The target was a WYL domain-containing protein from Cohnella.

Target sequence: MSIDKYIGRTVVIVYEDRKGQLTQRTILIRQVAAGTILAYDIARQQPRRFRTERVLAFQPVAGHAS

Starting minibinder sequence: NDVSVDEFVAAVRAGRFETGAAKRKLRRAERALGGERKLTRFIEREGREALRRARKKLPPSASKGELAYEGLIFFIMALVRFLAAQ

All structures and binding effects described here are model predictions, and experiments might show otherwise.

Binding computed for the first variant, Met77 to Ile, was essentially unaltered from that of the starting design. Both side chains, in helix 4 of the binder, rested against the target's Leu22, suggesting that either hydrophobic shape could serve there. The starting design remained the current lead.

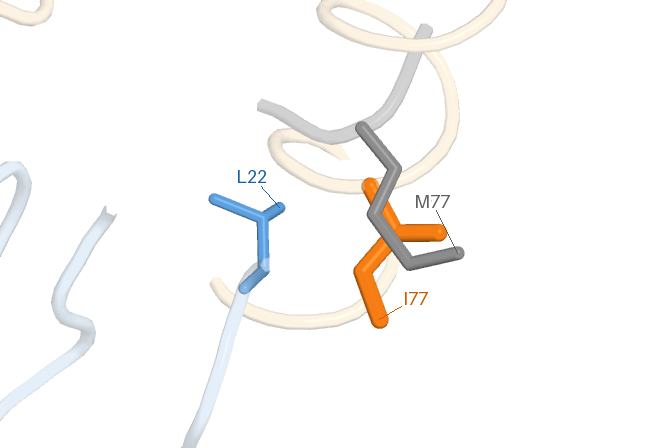
Met77 to Ile beside the target's Leu22, with the old side chain in gray, the new one in orange and the target in blue. These views use one predicted model apiece and draw its polar contacts as dashes; some don't hold up in repeat predictions, and the text doesn't count them.

In the model, changing the binder's Thr19 to Ser made it less sticky toward the target. This loop threonine had hydrogen-bonded to the backbone of the target's Val55 and Leu56 while nestling against both residues and Phe58. Serine keeps the hydroxyl but lacks the methyl group, so poorer packing was plausible, although the variant could not be placed reliably enough to tell. Thr19 was retained.

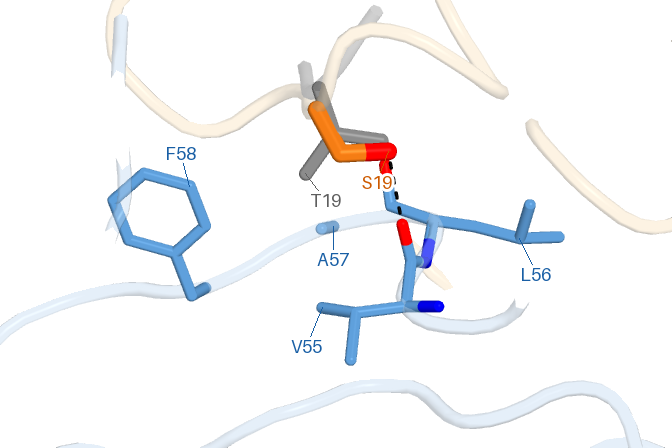
Thr19 to Ser, with target residues Val55, Leu56, Ala57 and Phe58.

The Tyr69 to Trp variant was assessed next, and its predicted binding was far stronger than that of the current lead. The tyrosine, in helix 4, had lain against the target's Val12, Phe58 and Gln59 and hydrogen-bonded to the Val12 backbone. Tryptophan kept that packing, extended it to the target's Val14 and Ala57, and hydrogen-bonded to its Gln24 instead. The larger indole probably covered this mostly nonpolar strand surface more fully. This variant became the current lead.

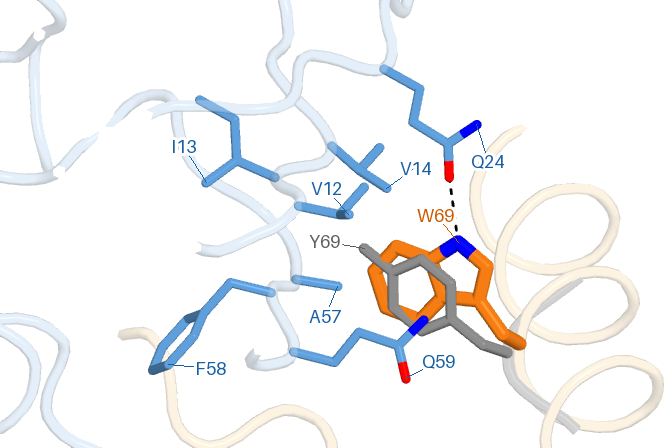
Tyr69 to Trp among target residues including Val12, Val14, Gln24, Phe58 and Gln59.

For Thr19 to Val, the computation gave much weaker binding, and the edit was dropped. Valine resembles threonine in shape but has no hydroxyl to offer the target's backbone, and it only grazed the target's Leu56 and Ala57. The binder's Ile76 and Met77 also lost contact with the target's Leu22. Together with the serine result, this suggested that the position needed both hydroxyl and methyl groups.

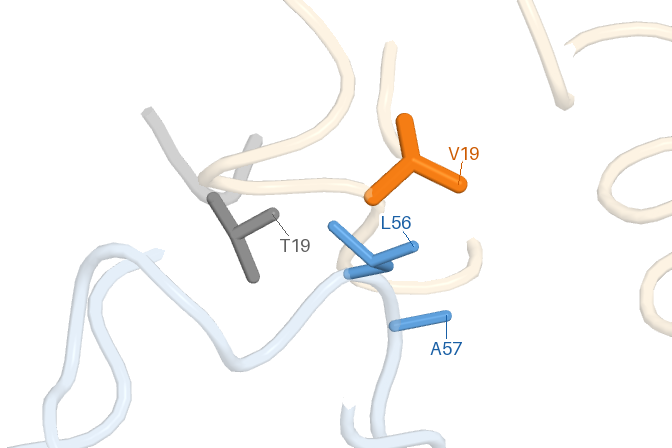
Thr19 to Val near the target's Leu56 and Ala57, with the old binder superimposed on the new pose.

Changing Arg24 to Pro in helix 2 rendered the modelled binder far less adherent. The arginine had only brushed the target's Glu53, and proline made no lasting contact, but the binder's Thr19 lost its packing on the target's Leu56 and its hydrogen bond to that residue's backbone. Proline lacks the amide hydrogen used in helical bonding, so it may have distorted the helix and displaced the nearby loop. Arginine was kept.

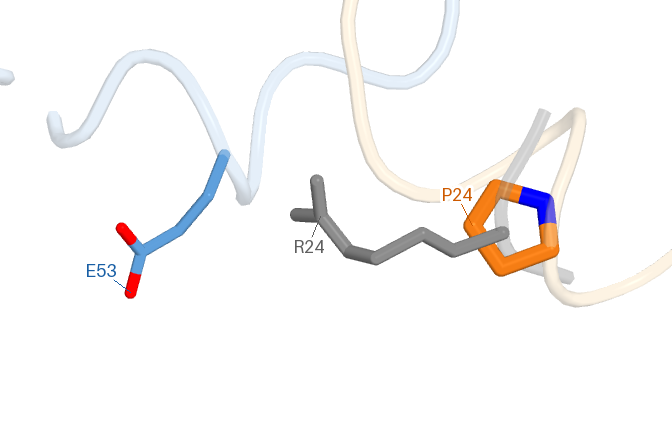
The binder's Arg24 to Pro edit, shown with the target's Glu53.

When the Trp69 to Phe variant was assessed, its predicted binding was weaker than that of the current lead. Phenylalanine still met the target's Val12, Phe58 and Gln59, but gave up Val14, Ala57 and the hydrogen bond to Gln24. A new contact between the binder's Val80 and the target's Leu22 apparently did not compensate for the smaller ring, and tryptophan stayed.

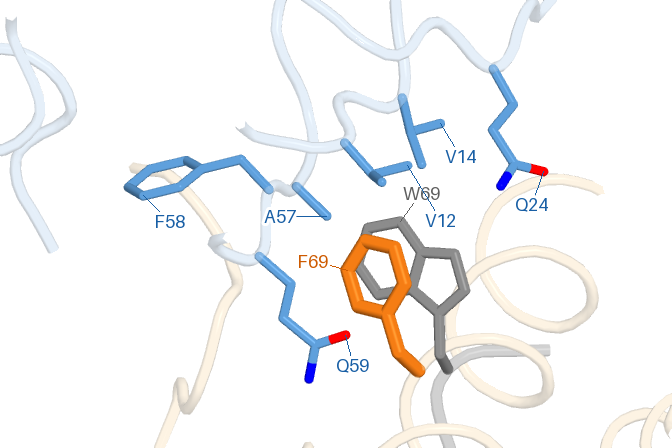
Trp69 to Phe, with the target's Val12, Val14, Gln24, Ala57, Phe58 and Gln59.

The computed result for Ile73 to Gln was weaker binding. Both residues reached from helix 4 to the target's Val14, and glutamine added a hydrogen bond to the target's Gln24, so the contacts alone did not explain the decline. Stripping water from a polar amide may have cost more than the bond returned. The edit was not kept.

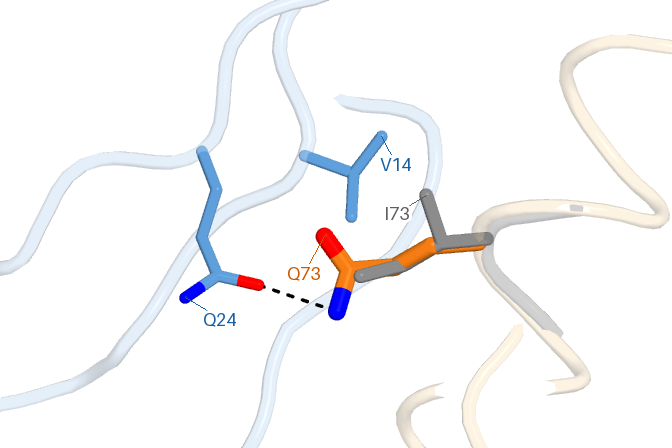
Ile73 to Gln beside the target's Val14 and Gln24.

As modelled, Ile76 to Leu made the binder stickier toward the target. In helix 4, isoleucine had packed against the target's Leu22 and Leu56, whereas leucine made only glancing contact with these and with Val14 and Ala57. Leucine generally suits a helix better than the β-branched isoleucine, which may have helped, but the contacts offered no clear reason. The edit joined Trp69 in the current lead.

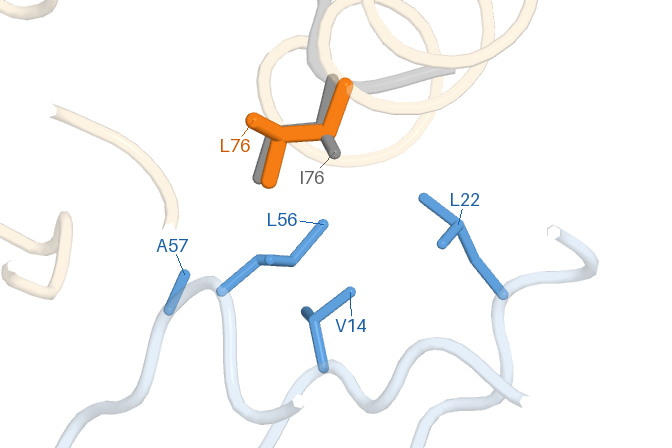
Ile76 to Leu amid target residues Val14, Leu22, Leu56 and Ala57.

Next came the Gly65 to Arg variant, whose predicted binding was on par with that of the current lead. Glycine, in helix 4, had no persistent contact with the target, while arginine hydrogen-bonded to the target's Gln59. The cost of ordering a long, flexible side chain may have offset that bond. Glycine remained.

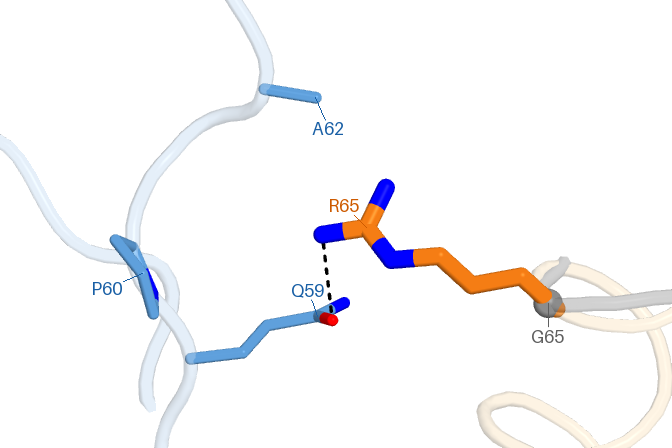
Gly65 to Arg, with the target's Gln59, Pro60 and Ala62.

Computed binding for Glu18 to Ser was about the same as that of the current lead. The loop glutamate had skimmed the target's Met1, Leu56 and Ala57, and serine skimmed only the latter two. Neither side chain seemed to contribute much, and the edit was set aside.

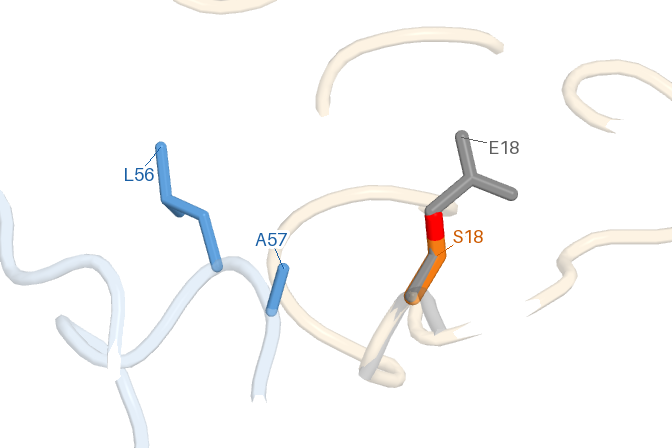
Glu18 to Ser near the target's Leu56 and Ala57.

In the prediction, Phe17 to Ile left the binder about as sticky as before. The loop phenylalanine had shared a backbone hydrogen bond with the target's Phe58 and leaned on its Gln59, whereas isoleucine just reached its Ala57. Meanwhile, the binder's Leu76 settled against the target's Leu56, possibly balancing the loss. The current lead was unchanged.

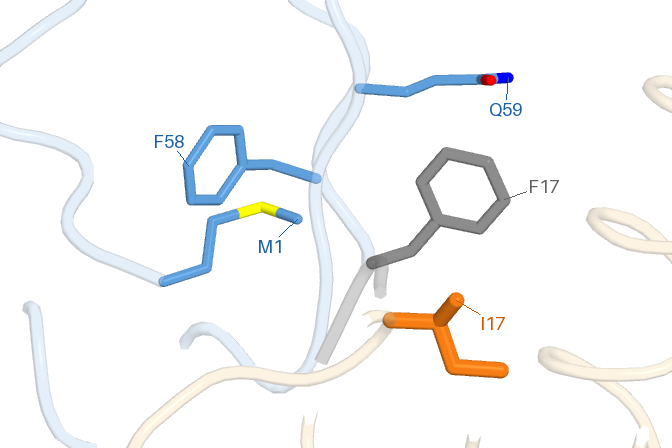
Phe17 to Ile, with target residues Met1, Phe58 and Gln59.

Assessment of the Glu18 to Gln variant put its predicted binding above that of the current lead. In place of glutamate's faint contacts, glutamine formed a main-chain hydrogen bond with the backbone of the target's Met1. Serine had also removed the charge without benefit, so neutrality alone seemed insufficient; glutamine may have favored a loop conformation that allowed the bond. Gln18 was carried forward with Trp69 and Leu76.

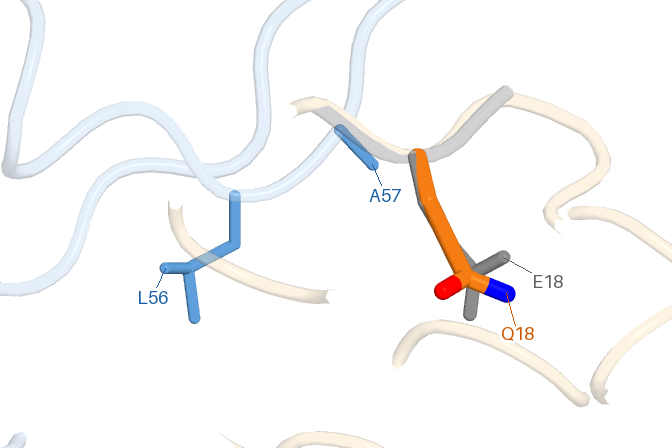
Glu18 to Gln alongside the target's Leu56 and Ala57.

The calculation for Val80 to Trp returned much weaker binding. Valine, in helix 4, had fitted against the target's Glu16 and Gly20, while tryptophan kept only the Gly20 contact. The site probably could not accommodate a bulky indole, and valine was retained.

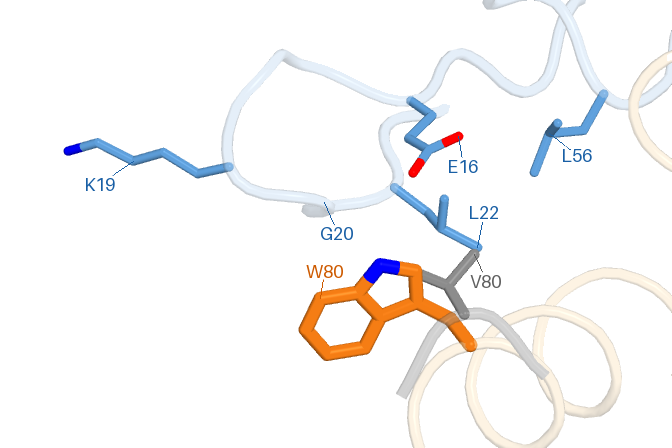
Val80 to Trp, with the target's Glu16, Lys19, Gly20, Leu22 and Leu56.

Changing Phe17 to Lys made the modelled binder neither appreciably more nor less adherent. Lysine preserved the backbone hydrogen bond to the target's Phe58 and the packing against its Gln59, and the binder's Ala21 gained contact with the target's Glu53. As with isoleucine, the aromatic ring appeared dispensable, although the current lead kept Phe17.

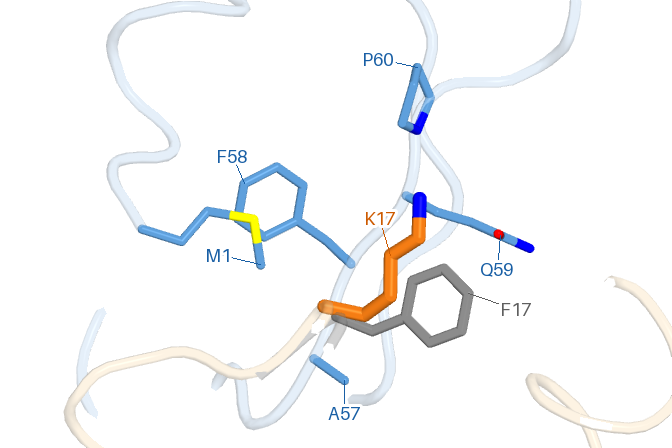
Phe17 to Lys among target residues Met1, Ala57, Phe58, Gln59 and Pro60.

The Trp69 to His variant was then examined, and its expected binding fell far below that of the current lead. Histidine touched and hydrogen-bonded to the target's Gln59 but lost Val12, Val14, Gln24, Ala57 and Phe58. Its small, polar ring was presumably a poor match for so broad and hydrophobic a patch. Tryptophan was kept.

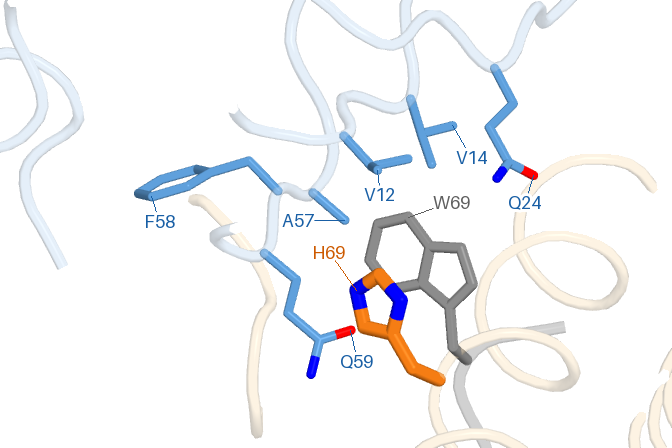
Trp69 to His, shown with target residues Val12, Val14, Gln24, Ala57, Phe58 and Gln59.

Binding computed for Gln18 to Trp was weaker than that of the current lead. The backbone hydrogen bond to the target's Met1 disappeared, leaving only light contact with that residue and Leu56, although the binder's Leu76 gained packing against the latter. The bulky ring may have shifted the loop, and the edit was discarded.

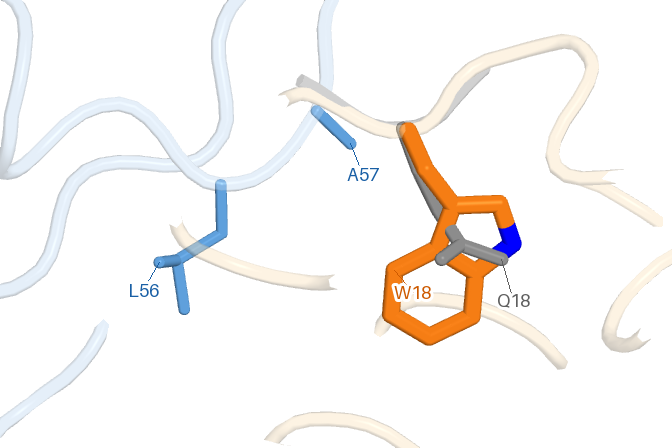
Gln18 to Trp near the target's Leu56 and Ala57.

The best design overall combined Glu18 to Gln, Tyr69 to Trp and Ile76 to Leu. It was predicted to bind far more strongly than the starting design, with a confidently modelled interface.

Final sequence: NDVSVDEFVAAVRAGRFQTGAAKRKLRRAERALGGERKLTRFIEREGREALRRARKKLPPSASKGELAWEGLIFFLMALVRFLAAQ

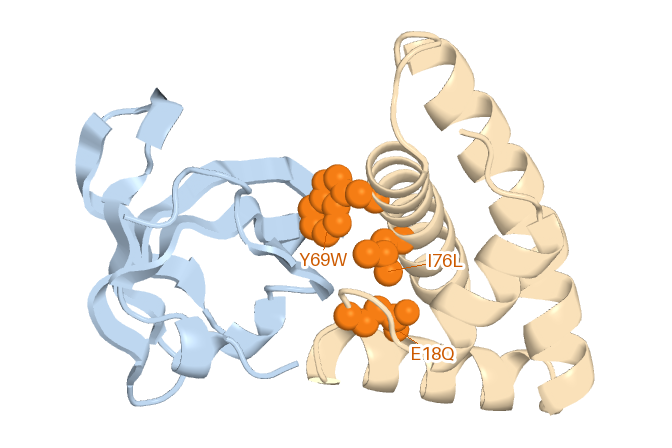
The whole final complex, with the target in pale blue, the binder in pale orange and the side chains that differ from the start as orange spheres.

Taken together, the predictions favored a binder with two main anchors. At position 69 they preferred tryptophan to every smaller ring tried, apparently because it spanned the target's Val12, Val14, Ala57, Phe58 and Gln59 while hydrogen-bonding to its Gln24. At position 19 they preferred threonine, which combined close packing with hydrogen bonds to the target's backbone at Val55 and Leu56.

Around these anchors, the models favored glutamine at binder position 18 and moderately sized hydrophobic residues along helix 4: isoleucine at 73, leucine at 76, methionine or isoleucine at 77, and valine at 80. The binder's Ala22 and Lys25 lay against the target's Leu56, and Lys25 formed a salt bridge with the target's Glu16, but neither was varied. Binder positions 17 and 65 tolerated the edits tried. The predictions argued against proline at binder position 24, polar glutamine at 73 and tryptophan at 18 or 80, and they indicated that an added hydrogen bond did not by itself ensure tighter binding.